# A nanobody against phosphoglucosamine mutase

The starting design, a 112-residue nanobody, sat across two helices of phosphoglucosamine mutase from *Thermosulfurimonas dismutans*. All structures and outcomes here were predicted by modelling, and none was tested experimentally.

Target: MSVPQVLKNVKVKVKKPLDEIEGLSEKVRSIKEMLGDKGRILVRPSGTEPKYRVMVEGEDRGFIEELAEEVADFIKQRLC

Starting design: EVQLVESGGGLVQAGGSLRLSCVASGITVEDAVLAWYRQPPGNERDWVATIFKDLIVYADSVKGRFTVSRDNAKNTLYLQMNSLEPEDTATYYCWDYQRNIWGQGTLVTVSS

Computed backbone of the complex, before any changes:
């Protein structure tokens, strides 16, 4: 069983709890709603580093790559 | 019954602009997850852009040149294509992501 998946690591200057990054929860919720049962998204802080991990799954690799980049850029704009 | 009908294709010189329309029935474009795909002659369909509410994402090859928008009153999705290149020659399709419904396509030919 293989579903295309994209992982992006987002380096930041200052690490915050996910719910303190302005607008992130709303953006992730909107993407979850868009993907429905045809894909998924997960955003997690990295354990020891000032980084976040963005994972997107879906059938179209180009589409999920750009979704992951959109979220990565969103985080960078707020924390870099 | 959901239908998507594309229009606005044609012949345009490199560097030119063209606006494609996708008129929807049976769904509300404001609430739908809609995408543009294109199929170059003799090739597979390539993802171009997807829109859902305020979220719009574009393929790298079209960023900065193509813009997706909607007119909710006309239940229509648009693709504004600027700075067209011969590589943009393709049949362009509107697609409902969730329902897996395609339009019949509109041909865009970009000549040098």
């Amino acid at each position: 069983m293989s579903v295309p998946q994209v992982l992006k690591n987002v380096k930041v200057k200052v690490k915050k709890p996910l719910d303190e990054i302005e607008g992130l929860s709303e953006k992730v919720r909107s993407i979850k709603e868009m993907l429905g049962d045809k894909g998924r998204i997960l955003v997690r802080p990295s354990g020891t580093e000032p980084k976040y991990r963005v994972m997107v799954e879906g059938e179209d690799r180009g589409f999920i790559e750009e979704l992951a980049e959109e979220v990565a850029d969103f985080i960078k704009q707020r924390l870099c | 019954e959901v239908q998507l009908v594309e229009s606005g294709g044609g012949l345009v010189q490199a560097g030119g602009s063209l606006r494609l329309s996708c008129v929807a029935s049976g769904i509300t474009v404001e609430d739908a997850v809609l995408a543009w795909y294109r199929q170059p002659p003799g090739n597979e369909r390539d993802w171009v852009a997807t829109i859902f509410k305020d979220l719009i994402v574009y393929a790298d090859s079209v960023k900065g040149r193509f813009t997706v928008s909607r007119d909710n009153a006309k239940n229509t999705l648009y693709l504004q294509m600027n700075s067209l290149e011969p590589e943009d020659t393709a049949t362009y399709y509107c697609w409902d992501y969730q329902r897996n419904i395609w339009g019949q396509g509109t041909l865009v030919t970009v000549s040098s």

Numbering runs sequentially along each chain, not by an antibody scheme. The binder's Val33, Phe52 and Leu55 gathered around target Met34 on one helix, while its Trp47, Thr50, Val57 and Tyr97 surrounded target Phe63 on the other. Each candidate was made from the working design, the best so far.

## CDR2 across the helices

The first candidate had glutamate in place of Lys53 and methionine in place of Leu55. Relative to the start, this greatly weakened the predicted association. No reliable pose emerged. Lys53 had formed a salt bridge with target Glu33, and Leu55 had rested against target Ile31, Met34 and Glu70, but neither substitution could be blamed alone.

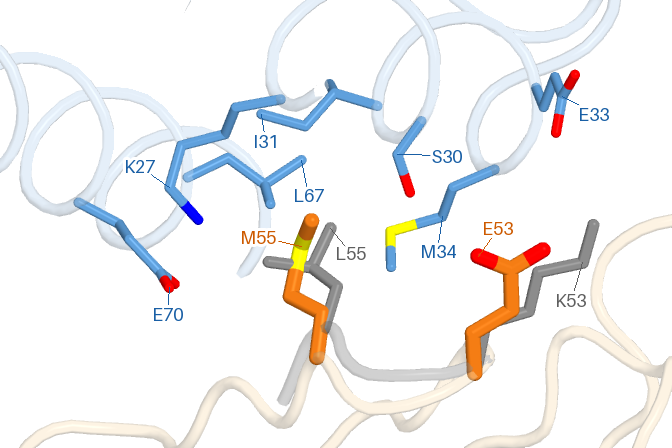
Methionine in place of Leu55 and glutamate in place of Lys53 near target Ile31, Glu33 and Met34, with old side chains gray, new ones orange and target residues blue. Here and below, any dashes link polar atoms that lie close in one sampled model; some don't hold up in repeat predictions, and the text doesn't count them.

Next came valine in place of Thr50, phenylalanine in place of Val57 and threonine in place of Tyr58: a large predicted regression. The binder could not be placed confidently. Thr50 and Val57 had both met target Phe63, where another ring may have been too bulky.

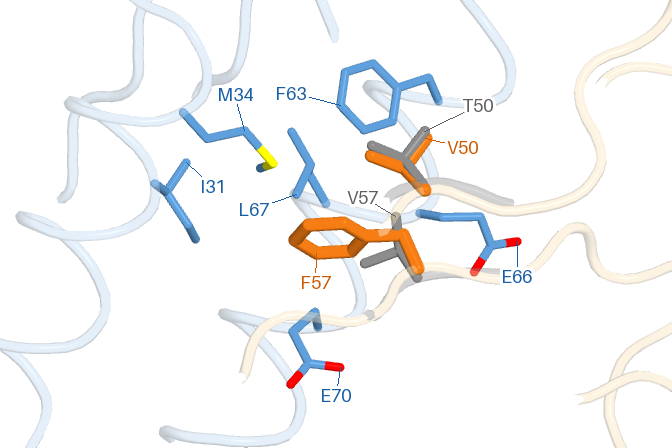
Phenylalanine in place of Val57 and valine in place of Thr50, overlaid on the earlier pose near target Phe63 and Leu67.

The variant with phenylalanine in place of Leu55 and serine in place of Tyr97 was predicted to be a much weaker binder. Its pose was uncertain. Serine presumably could not cover target Leu35, Lys38 and Phe63 as the tyrosine had.

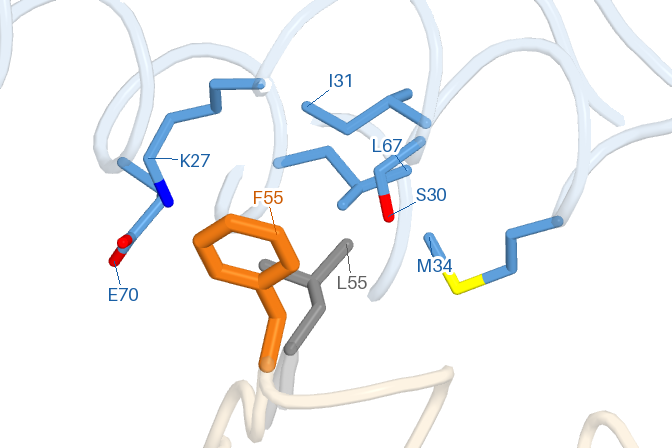
Phenylalanine in place of Leu55, overlaid on the earlier pose near target Ile31, Met34 and Glu70.

## Around target Met34, Lys38 and Phe63

Modelling proline in place of Ala59 and asparagine in place of Tyr97 suggested poorer binding. Pro59 grazed target Glu66, Asn97 made a backbone hydrogen bond with target Lys38, and binder Thr50 reached target Met34. These gains apparently did not repay the lost aromatic packing.

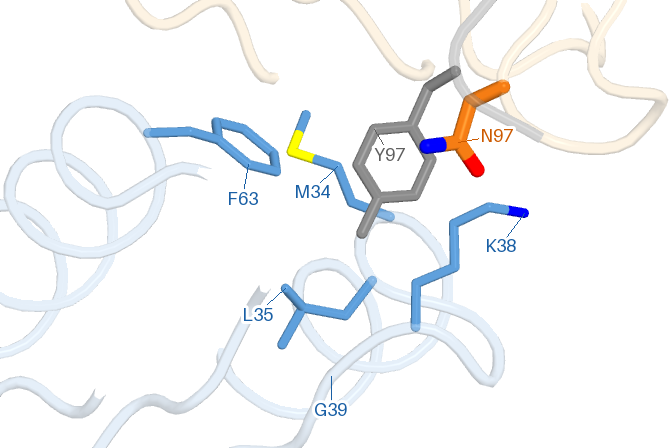
Asparagine in place of Tyr97 near target Leu35, Lys38 and Phe63.

Arginine in place of Val33 and glutamate in place of Phe52 sharply weakened the computed association. There was no convincing pose. Both original residues had lain against target Met34, whose nonpolar side chain probably made a poor neighbour for two charges.

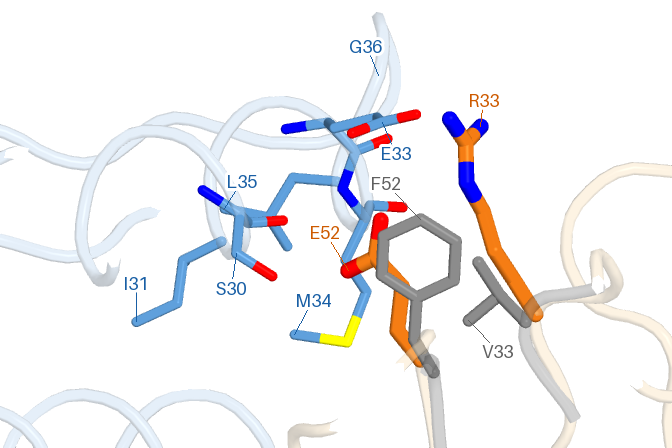
Glutamate in place of Phe52 and arginine in place of Val33, overlaid on the earlier pose near target Glu33 and Met34.

Arginine in place of Lys53, tryptophan in place of Val57 and aspartate in place of Tyr97 brought a steep predicted regression. The binder's placement was unresolved. Arginine preserved the charge, so crowding at 57 or lost packing at 97, both beside target Phe63, seemed likelier causes.

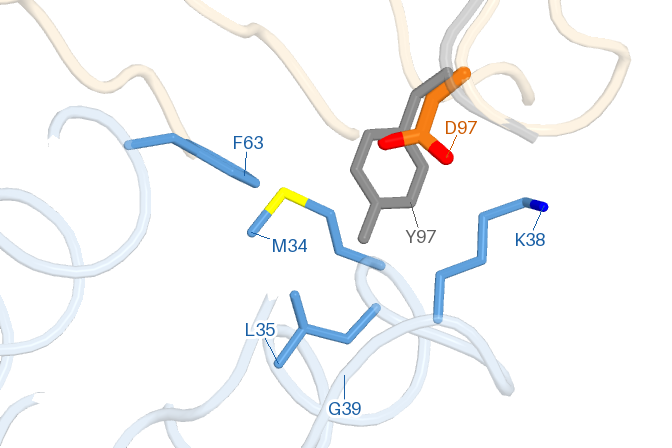
Aspartate in place of Tyr97, overlaid on the earlier pose near target Lys38 and Phe63.

The candidate with serine in place of Val57 and lysine in place of Tyr97 was expected to bind far more weakly. It too lacked a dependable pose. Two partners of target Phe63 had become polar, and the new lysine may have repelled target Lys38.

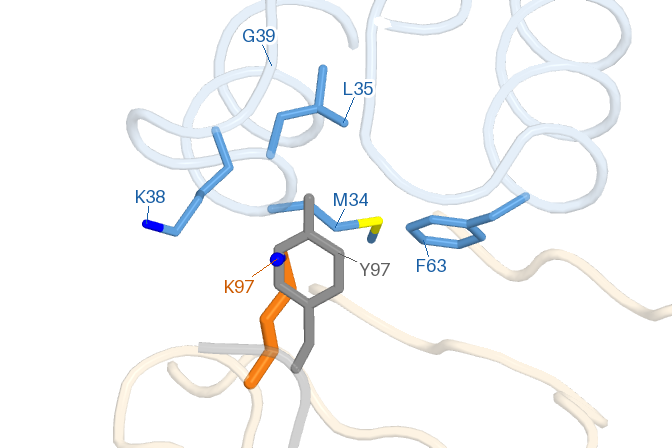
Lysine in place of Tyr97 near target Leu35, Lys38 and Phe63.

Calculations on isoleucine in place of Val33, alanine in place of Lys53 and lysine in place of Gln98 suggested much poorer binding. The salt bridge to target Glu33 and Gln98's hydrogen bond to the target Met34 backbone were gone. Perhaps for want of these anchors, the binder sat differently, with Ile33 against target Phe63, Glu66 and Leu67.

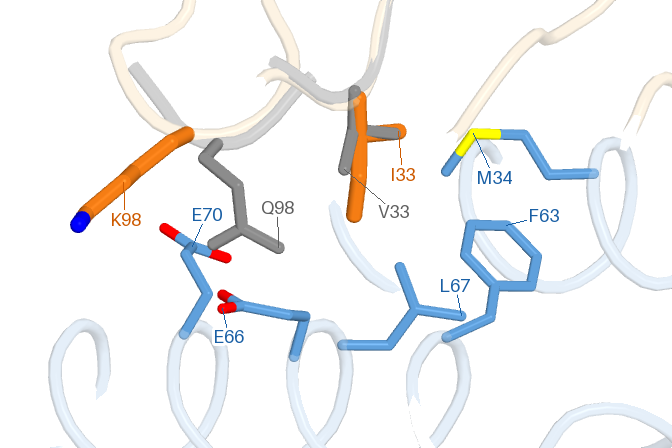
Isoleucine in place of Val33 and lysine in place of Gln98 near target Phe63 and Glu70, with the old binder overlaid on the new pose.

## The helical faces and their polar rim

Alanine in place of Val33, glutamate in place of Lys53 and leucine in place of Val57 strengthened the predicted association, and this became the working design. Leu57 kept valine's contacts with target Phe63 and Leu67 and extended to Glu66 and Glu70. Glu53 hydrogen-bonded to target Ser30, though close to the like charge of target Glu33, whose backbone now bonded to binder Gln98. Ala33 only brushed target Met34, and binder Leu55 left target Ile31. Leucine's longer reach plausibly outweighed the costs, though its effect was not isolated.

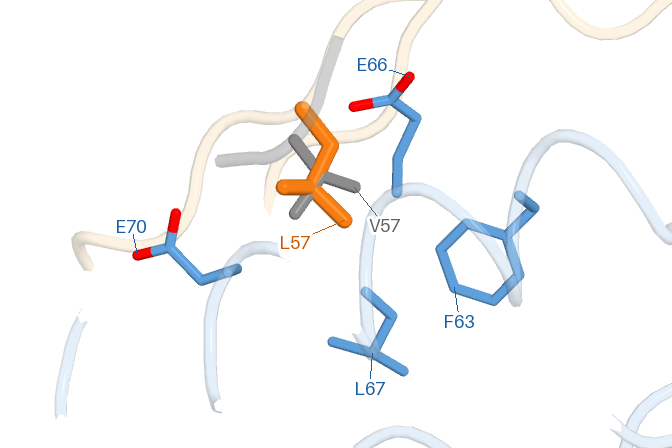
Leucine in place of Val57 near target Phe63, Glu66, Leu67 and Glu70.

On that background came valine in place of Phe52 and phenylalanine in place of Leu55: a large computed regression. No trustworthy pose was found. Shortening one neighbour of target Met34 while enlarging another may have spoiled the fit around it.

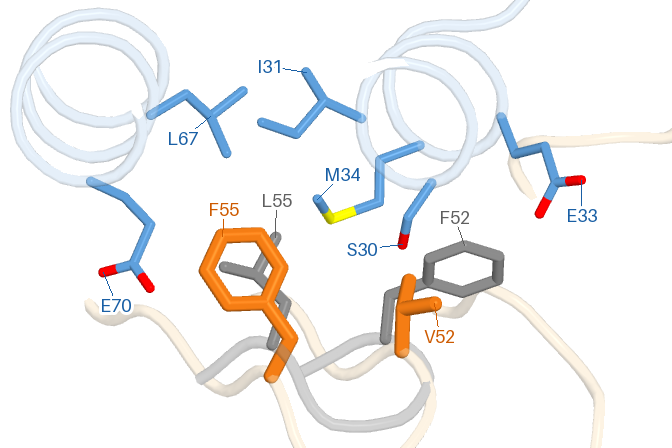
Phenylalanine in place of Leu55 and valine in place of Phe52 near target Glu33, Met34 and Glu70.

The variant with tyrosine in place of Phe52, glutamate in place of Tyr58 and phenylalanine in place of Asn100 was modelled as a far weaker binder. Tyr52 hydrogen-bonded to target Glu33 and Phe100 leaned on target Lys38, but binder Tyr97 lost target Leu35 and Lys38, and binder Gln98 lost its hydrogen bond. The new contacts may have displaced better ones, while Glu58 added negative charge near target Glu66.

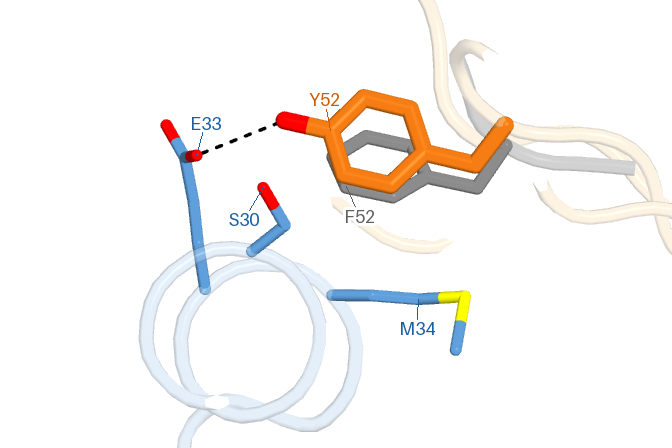
Tyrosine in place of Phe52 near target Ser30, Glu33 and Met34.

Modelling leucine in place of Ala32 and lysine in place of Gln98 pointed to much poorer binding. Position 32 made no lasting contact either way. Lys98 traded a hydrogen bond to the backbone of target Glu33 for packing and a salt bridge with that residue, so the contacts did not explain the loss.

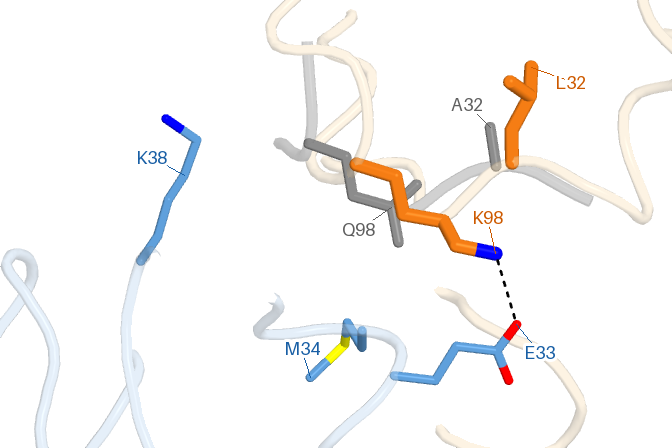
Lysine in place of Gln98 and leucine in place of Ala32, shown with target Glu33, Met34 and Lys38.

## The surface from target Ser30 to Phe63

Relative to the working design, leucine in place of Phe52 and methionine in place of Leu55 strengthened the modelled association, and both were carried forward. Where phenylalanine had covered target Glu33 and Met34, Leu52 met Ser30, Ile31 and Met34. Met55 gave up target Met34, kept Glu70 and reached Ile31 and Leu67, spanning both helices. Elsewhere, binder Trp95 gained target Lys38 and binder Glu53 no longer sat close to target Glu33, although binder Tyr37 lost its hydrogen bond to target Asp60 and binder Tyr97 left target Leu35.

The flexible aliphatic pair probably fitted better between the helices. Glu53 and Met55 had fared badly together in the first candidate, so their value seemed to depend on their neighbours.

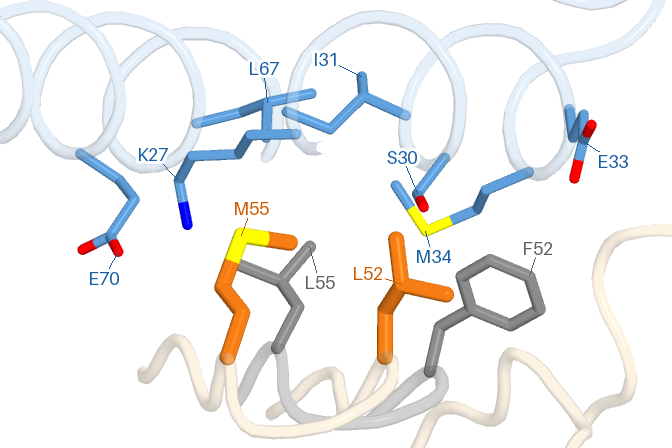
Methionine in place of Leu55 and leucine in place of Phe52 near target Ser30, Ile31, Met34 and Leu67.

Glutamine in place of Leu52 and leucine in place of Tyr58 gave a severe predicted regression. The pose became uncertain. A polar amide was probably ill suited to the site Leu52 had filled against target Ile31 and Met34, though the change at 58 may have contributed.

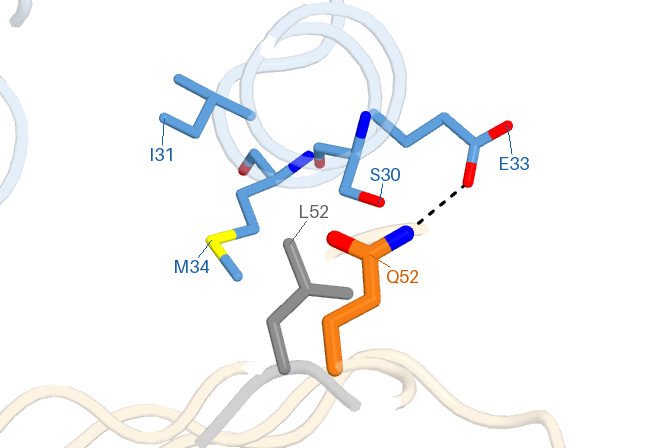
Glutamine in place of Leu52 near target Ser30, Ile31 and Met34.

The candidate with phenylalanine in place of Leu52, glycine in place of Glu53 and leucine in place of Met55 was predicted to be a weaker binder. The earlier contacts of binder Tyr37 and Tyr97 returned, but positions 52 and 55 lost target Ile31, Gly53 made no bond to target Ser30, and binder Trp95 left target Lys38. This suggested that the contacts along the helices mattered more than those regained.

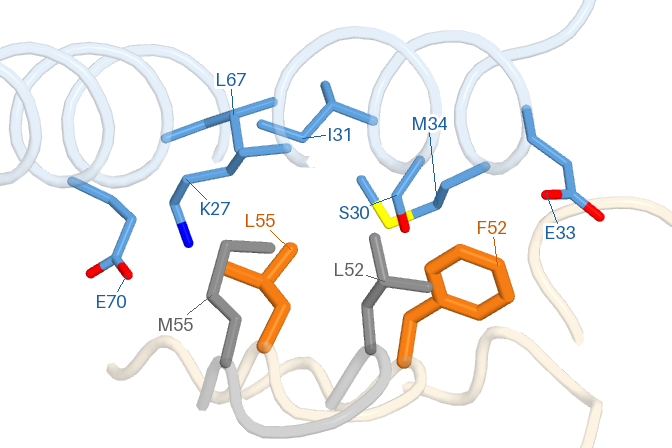
Leucine in place of Met55 and phenylalanine in place of Leu52 near target Ile31, Met34 and Leu67.

Calculations on serine in place of Tyr58 and histidine in place of Tyr97 suggested essentially unchanged binding, and the working design stood. Position 58 still only skimmed target Glu66. His97 lay against target Met34 and Phe63 as tyrosine had, so a smaller ring apparently sufficed.

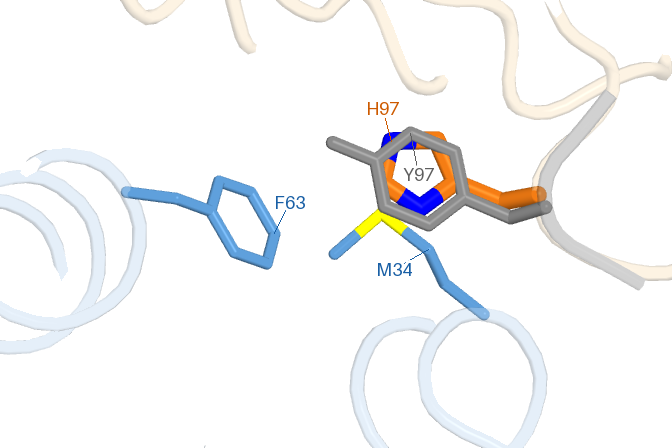
Histidine in place of Tyr97 near target Met34 and Phe63.

## The whole interface

The best design carried five substitutions, Ala33, Leu52, Glu53, Met55 and Leu57. It had a confidently modelled interface and was predicted to bind far better than the start.

Final design: EVQLVESGGGLVQAGGSLRLSCVASGITVEDAALAWYRQPPGNERDWVATILEDMILYADSVKGRFTVSRDNAKNTLYLQMNSLEPEDTATYYCWDYQRNIWGQGTLVTVSS

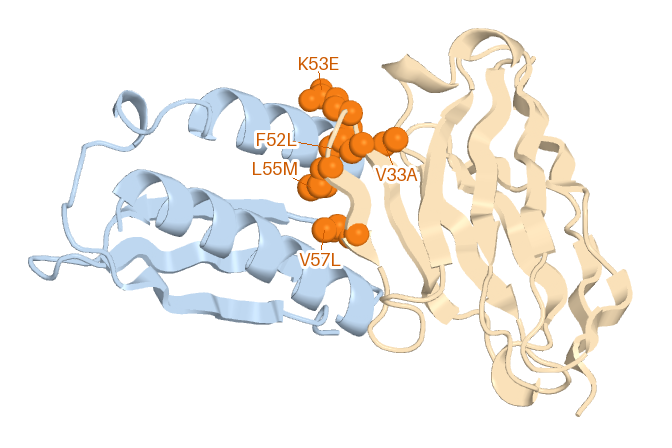
The final complex, with the target pale blue, the binder pale orange and side chains that differ from the start as orange spheres.

The predictions favored nonpolar coverage of target Ile31, Met34, Phe63 and Leu67. On the binder, that meant medium-sized, flexible side chains, namely leucine at 52 and 57 and methionine at 55, supported by Trp47, Thr50, a small residue at 33 and a ring, tyrosine or histidine, at 97. Polar contacts suited the rim, where binder Glu53 met target Ser30 and binder Lys63 paired with target Glu66.

They disfavored candidates with glutamate, glutamine or valine at 52, aromatic bulk at 55 or 57, a polar residue without a ring at 97, or lysine at 98. Because substitutions always came together, these preferences are best read as applying to combinations.